Engineer: A glutamate sits in a loop beside the helices of this site, on a target described as a regulatory protein. The binder is a nanobody, numbered sequentially.

Target: MRTRTRPNQDIRDMLKDNGLTQWDLCKALELSEMTLYRRLRDELPEDQKQEYMKVIERLITLNA

Starting binder: QVQLVESGGGLVQPGGSLRLSCVASGFTSIAAYMNWFRQAPGKEREFVAGVYWLTGTTYYADSVKGRFTVSRDDAKNTVYLQMNSLKPEDTGVYYCKRENPFSGKELWGQGTQVTVSS

Structure prediction before any mutation:
């Protein structure tokens, strides 16, 4: 049985847990919603994932 | 309207100092390179110095290392280039460039003239 955890669940949880949306991330990255959706459909390589995490951490700081 | 506006250029004697500013408007910088390039008469535009906004990591061309310092002001969405010990070979038009590694988008300012006269 395959898990129901989506690709990049850590990114998705970090956004949700901090009151942020994928739209907030799109604006910060200057990406369309479609492009970000497509990028998050497959698990990001770890080095790329860490860059996205840094952006989210920055967004959390700006919202504090 | 997203744009970059450079300022602070001028005439200066060799050994002098100038501070350039590049103000980004129409967006808040989070994940972009903010780089300085220069172009001397009859030459190609070359990298001078820059900063990666997300991490604060700075980069310098060998020809300016130790003499130029790049810095940023997050609140003003501004990158600075402090130019010390200026030489005639530093003369040129200095351009600010924003490069977004996530989107591939690039934006150039219009440039500011720096002239170091001997």
């Amino acid at each position: 049985m395959r898990t129901r955890t989506r690709p990049n669940q850590d990114i998705r949880d970090m956004l949700k847990d901090n009151g942020l949306t994928q739209w907030d991330l799109c604006k910060a990255l200057e990406l369309s919603e479609m492009t970000l959706y497509r990028r998050l459909r497959d698990e990001l390589p770890e080095d790329q994932k860490q860059e996205y995490m840094k952006v989210i951490e920055r967004l959390i700081t700006l919202n504090a | 309207q997203v744009q970059l506006v450079e300022s602070g250029g001028g005439l200066v004697q060799p050994g002098g100092s100038l501070r350039l500013s590049c103000v980004a408007s129409g967006f808040t910088s989070i994940a972009a390179y903010m780089n300085w390039f220069r172009q001397a008469p009859g030459k190609e535009r070359e990298f001078v110095a820059g900063v990666y906004w997300l991490t604060g990591t700075t980069y310098y061309a060998d020809s300016v290392k130790g003499r130029f310092t790049v810095s940023r002001d997050d609140a003003k969405n501004t990158v600075y280039l402090q130019m010390n010990s200026l030489k005639p070979e530093d003369t040129g038009v200095y351009y600010c460039k924003r490069e977004n590694p996530f989107s591939g988008k690039e934006l150039w300012g219009q440039g500011t003239q720096v002239t170091v006269s001997s």

Analyst: That is target E30, which pairs with binder R98. Nearby, target A28, L29, V55 and L59 offer nonpolar surface. The structures and binding effects here may be plausible, but all are computed, not measured.

Engineer: Binder F102 in CDR3 rests against target L29, E51, Y52 and V55, and its backbone hydrogen-bonds to target R39. Is F102L expected to increase affinity?

Analyst: No; a large decrease is expected, and no reliable pose emerges. Leucine probably cannot replace the ring's broad, flat surface.

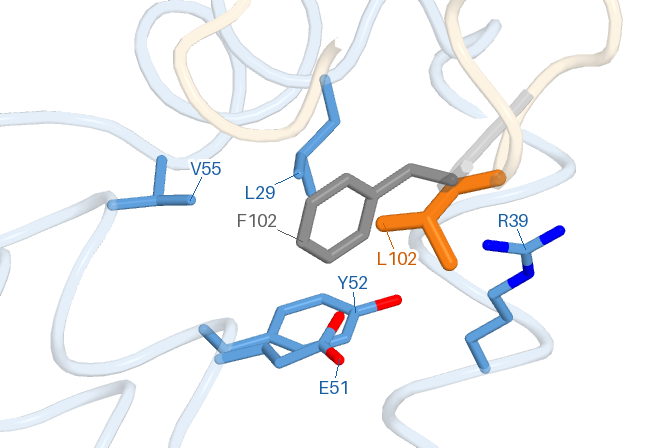
Binder F102L near target L29, R39, E51, Y52 and V55, with the old side chain gray, the new one orange and target residues blue. Each close-up shows one of several predicted models, with close polar atoms joined by dashes; a bond that most other predictions lack is treated as absent in the text.

Engineer: In what direction, if any, would F102Y at that same spot move binding?

Analyst: Downward, in the prediction. Tyrosine keeps target L29, Y52 and R39 and hydrogen-bonds to E51, but loses V55. The hydroxyl may shift the ring off its nonpolar seat.

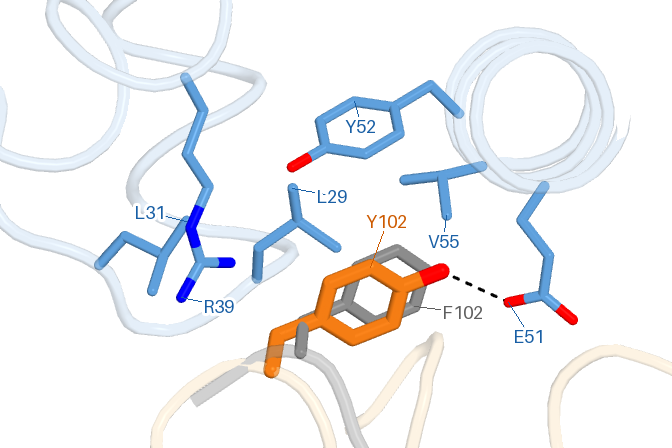
Binder F102Y among target L29, L31, R39, E51, Y52 and V55.

Engineer: Binder S103 in CDR3 lies against target E30. Suppose we introduce S103D. What happens to binding?

Analyst: Predicted binding decreases. Aspartate only grazes target E30, L31 and R39, perhaps because the two acids repel.

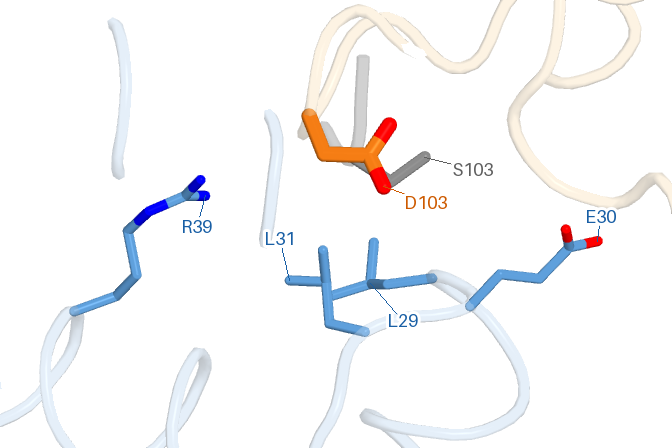
Binder S103D beside target L29, E30, L31 and R39.

Engineer: Binder L54 in CDR2 contacts target K54 and V55. Is L54F expected to raise affinity?

Analyst: No; a steep drop is expected, with no dependable pose. The ring may be too bulky against this helix.

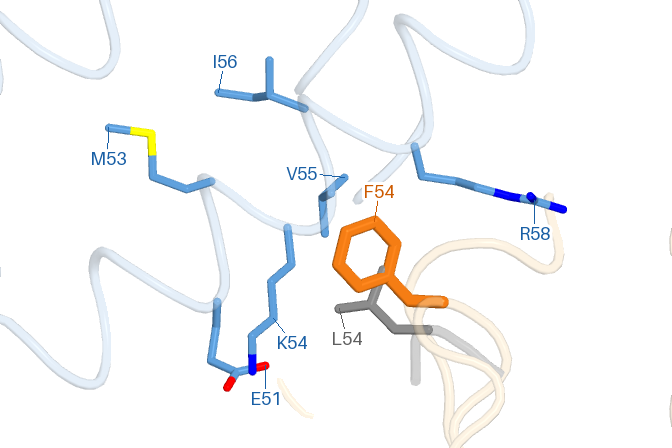
Binder L54F near target E51, K54, V55 and R58.

Engineer: Back at binder S103, next to target E30, which way would S103L move binding?

Analyst: Sharply downward, as modelled, and the complex has no convincing pose. A larger, greasy side chain probably suits that charged neighbor poorly.

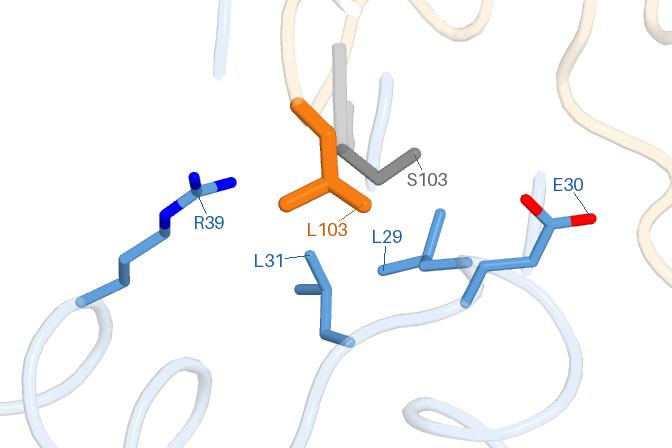
Binder S103L beside target L29, E30, L31 and R39.

Engineer: Suppose L54M replaces the binder leucine touching target K54 and V55. What happens?

Analyst: Predicted binding falls. Methionine keeps both contacts and reaches target R58, but binder Y52 loses its hydrogen bond to target E51. A longer, floppier chain may fit less snugly.

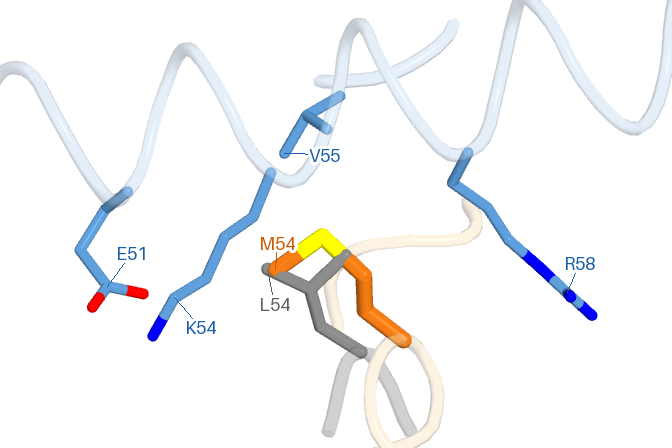
Binder L54M with target E51, K54, V55 and R58.

Engineer: Binder K105 in CDR3 only brushes target E30. Is K105N expected to increase affinity?

Analyst: No; little change is expected. Asparagine hydrogen-bonds to target E30, and binder N100 settles against that glutamate, perhaps just offsetting the lost positive charge. The starting design remains the running best.

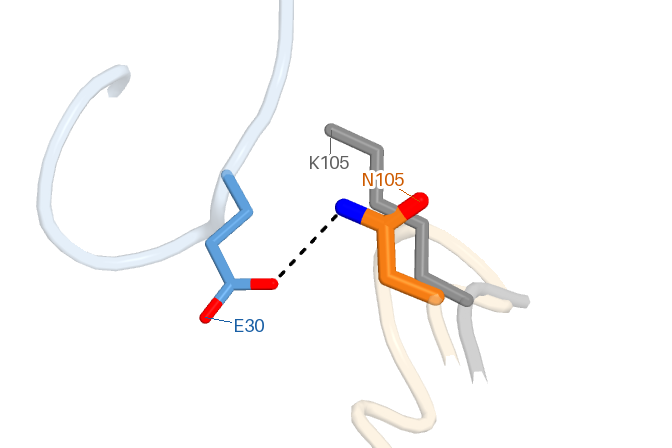
Binder K105N beside target E30.

Engineer: Where would L54V take binding, given the binder leucine's contacts with target K54 and V55?

Analyst: Upward, in the prediction, making this variant the running best. Valine keeps both contacts. In CDR1, binder S29 now touches target A28 and hydrogen-bonds to E30, while binder A31 forms a backbone hydrogen bond with target A28. Binder Y52 loses its bond to target E51, and binder S103 eases off E30. The shorter side chain may let CDR1 settle closer.

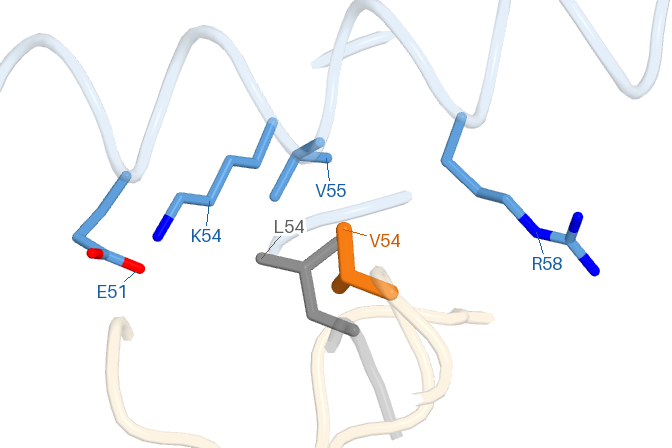
Binder L54V with target E51, K54, V55 and R58.

Engineer: Binder F102 still meets target L29, R39, E51, Y52 and V55. Suppose we add F102N. What happens to binding?

Analyst: Predicted binding drops steeply, leaving no trustworthy pose. A small polar amide is probably a poor cover for this largely nonpolar patch.

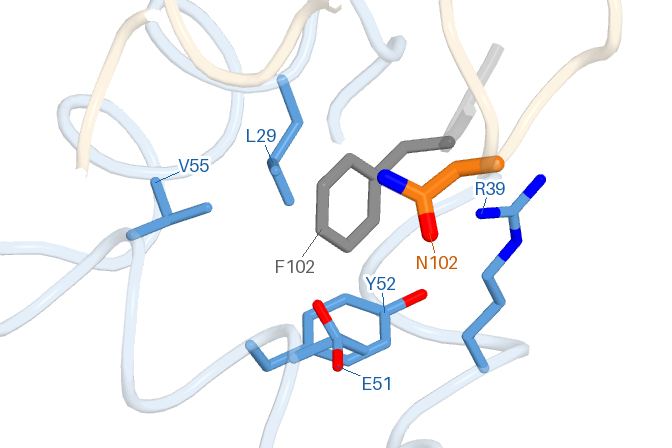
Binder F102N, laid onto the earlier design's pose, near target L29, R39, E51, Y52 and V55.

Engineer: Binder I30 in CDR1 now lies against target V55, R58, L59 and L62. Is I30F expected to increase affinity?

Analyst: Yes, an increase is expected, and it joins L54V in the running best. Phenylalanine keeps those contacts and adds target A28, so the ring seems to fill the space between the helices more fully.

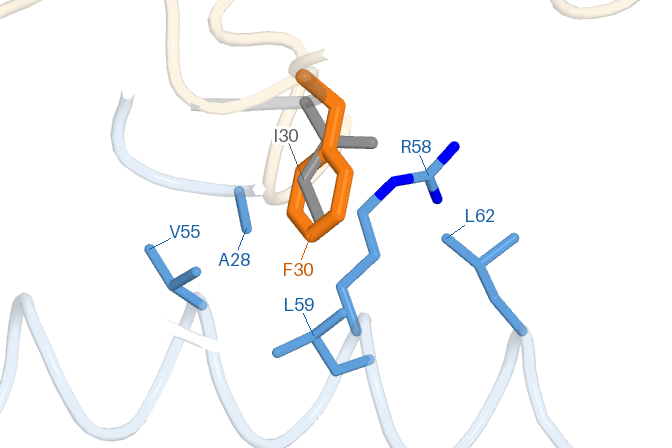
Binder I30F among target A28, V55, R58, L59 and L62.

Engineer: In what direction would F102M move binding, replacing the binder ring that touches target L29, E51, Y52 and V55?

Analyst: Far downward, as computed, despite hydrogen bonds gained by binder F30 and Y52. Methionine keeps the other contacts but misses target V55, as tyrosine did. Together, the variants here suggest that the patch needs a nonpolar ring.

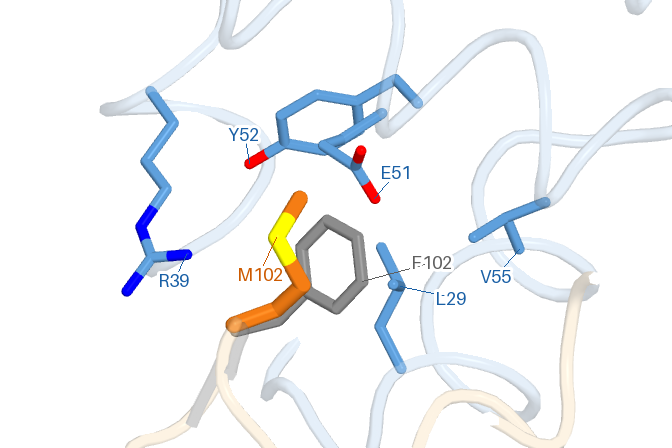
Binder F102M among target L29, R39, E51, Y52 and V55.

Engineer: Binder R98 in CDR3 forms a salt bridge with target E30. What happens if R98T goes in?

Analyst: Predicted binding falls heavily, with no credible pose. Threonine is short and neutral, so the glutamate presumably loses its charged partner.

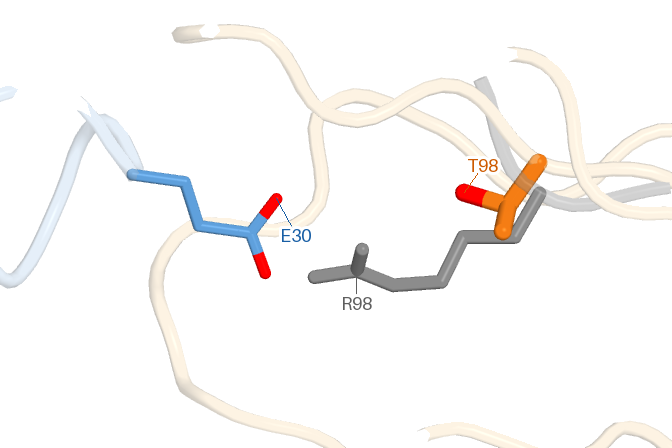
Binder R98T, laid onto the earlier design's pose, near target E30.

Engineer: Binder S29 touches target A28 and E30 and hydrogen-bonds to the latter. Is S29A expected to raise affinity?

Analyst: No; essentially no change is expected, and serine stays. Alanine keeps both contacts without the hydrogen bond, suggesting that the hydroxyl adds little.

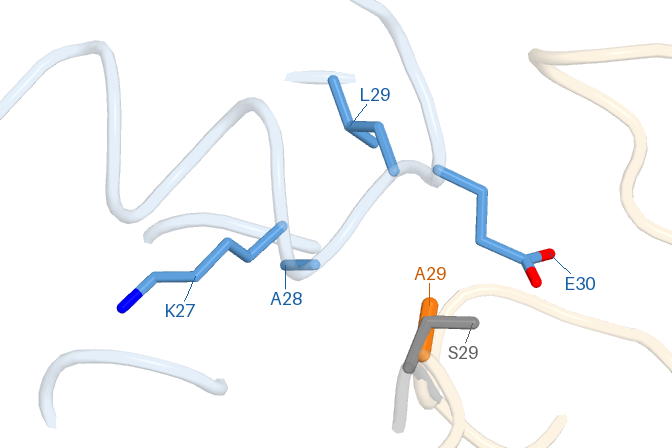
Binder S29A beside target K27, A28, L29 and E30.

Engineer: Binder S103 now just skims target L29, E30 and L31. Which way would S103N move binding?

Analyst: Upward, in the prediction, so the running best takes it on. Asparagine hydrogen-bonds to the backbone of target E30. Binder K105 takes over the salt bridge to that glutamate from R98, and binder N100 loses its bond to it. Binder F30 also gains a backbone hydrogen bond with target A28. The amide probably helps by donating a hydrogen bond, which aspartate and leucine side chains cannot do, though the rearrangement may contribute.

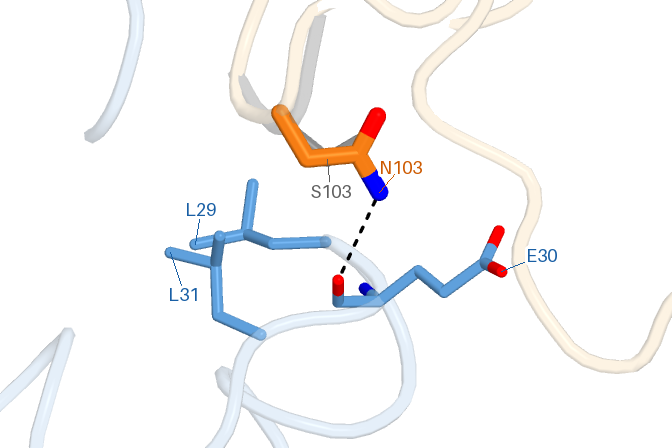
Binder S103N beside target L29, E30 and L31.

Engineer: Suppose S29Y replaces the binder serine that touches target A28 and bonds to E30. What happens?

Analyst: Predicted binding decreases greatly. Tyrosine finds no lasting contact, binder F30 and A31 lose their backbone bonds to target A28, and the salt bridge to target E30 reverts from binder K105 to R98. Since serine and alanine both fit, bulk probably pushes CDR1 away.

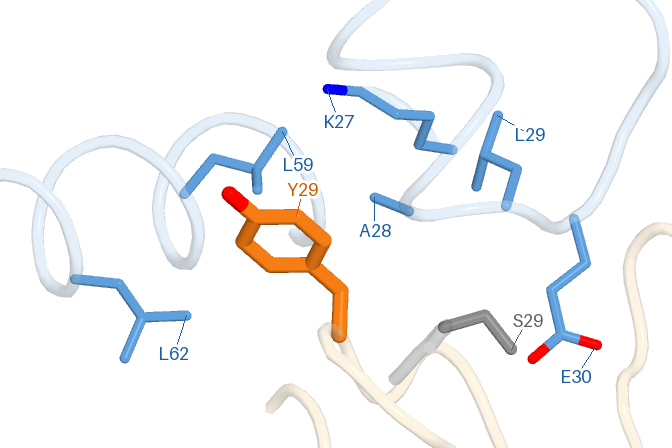
Binder S29Y near target K27, A28, L29, E30, L59 and L62.

Engineer: Binder V54 sits against target K54 and V55. Is V54Q expected to increase affinity?

Analyst: No; a large decrease is expected. Glutamine touches the same pair, so those contacts don't explain it. Elsewhere, binder R98 and N100 regain target E30, but binder S29 loses its bond to that residue and binder F30 its backbone bond to target A28. A longer, polar side chain may unsettle CDR1.

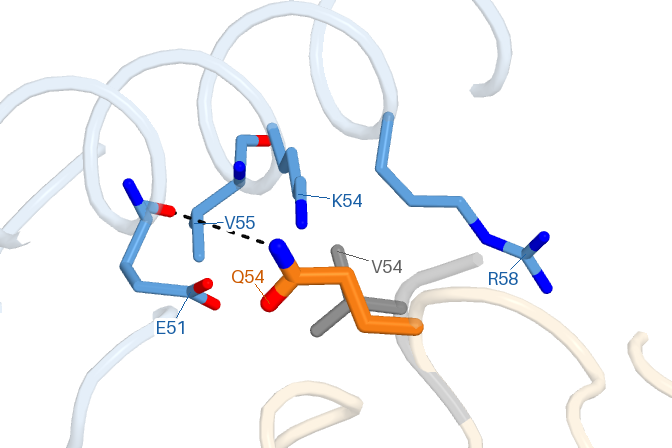
Binder V54Q with target E51, K54, V55 and R58.

Engineer: Binder K105 now holds the salt bridge to target E30. In what direction would K105E move binding?

Analyst: Steeply downward, as modelled. The new glutamate sits close to target E30, and the surrounding contacts shift as they did with V54Q. Repulsion is the likely cause, since neutral asparagine was tolerated, although that was before lysine formed the bridge.

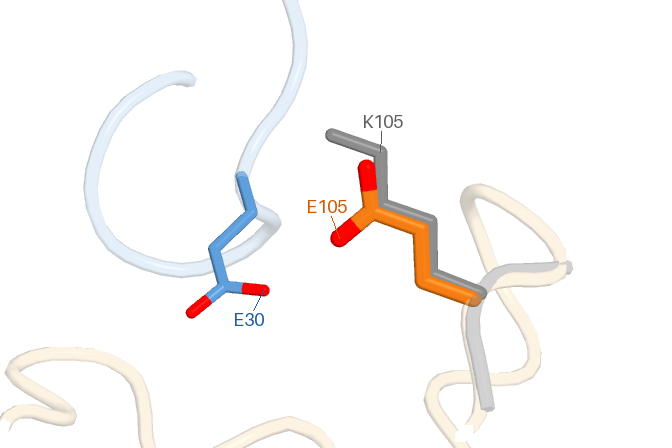
Binder K105E beside target E30.

Engineer: Which design comes out best overall?

Analyst: The one carrying I30F, L54V and S103N. It is predicted to bind far better than the start, and its modelled interface is confident.

Final binder: QVQLVESGGGLVQPGGSLRLSCVASGFTSFAAYMNWFRQAPGKEREFVAGVYWVTGTTYYADSVKGRFTVSRDDAKNTVYLQMNSLKPEDTGVYYCKRENPFNGKELWGQGTQVTVSS

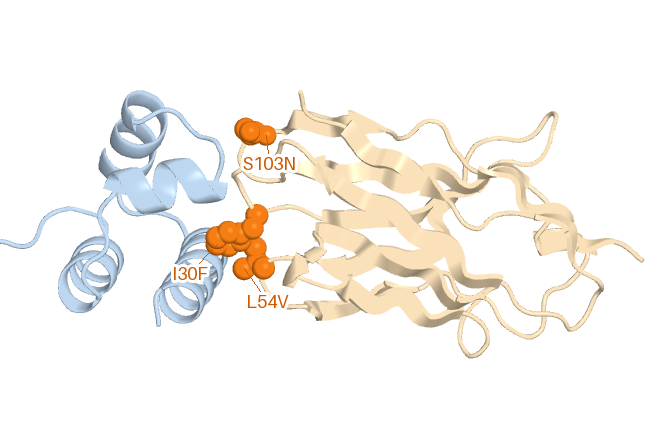
The whole final complex, with the target pale blue, the binder pale orange and side chains that differ from the start as orange spheres.

Engineer: So what does this target want from a binder?

Analyst: The predictions favor two phenylalanines: binder F102 over target L29, E51, Y52 and V55, and binder F30 against target A28, V55, R58, L59 and L62. At binder 102, aliphatic and polar replacements fare badly, and even an added hydroxyl costs something. Binder 54 does best with compact, nonpolar valine, and binder 29 should stay small, apparently so that the CDR1 backbone can reach target A28.

Around target E30, they favor a neutral hydrogen-bond donor at binder 103 and a positive partner nearby. Binder K105 supplies that charge in the final design, but R98 is worth keeping, since removing it while it held the bridge was costly. Avoid acids at binder 103 and 105, leucine at 103, and long or bulky side chains at 29 and 54.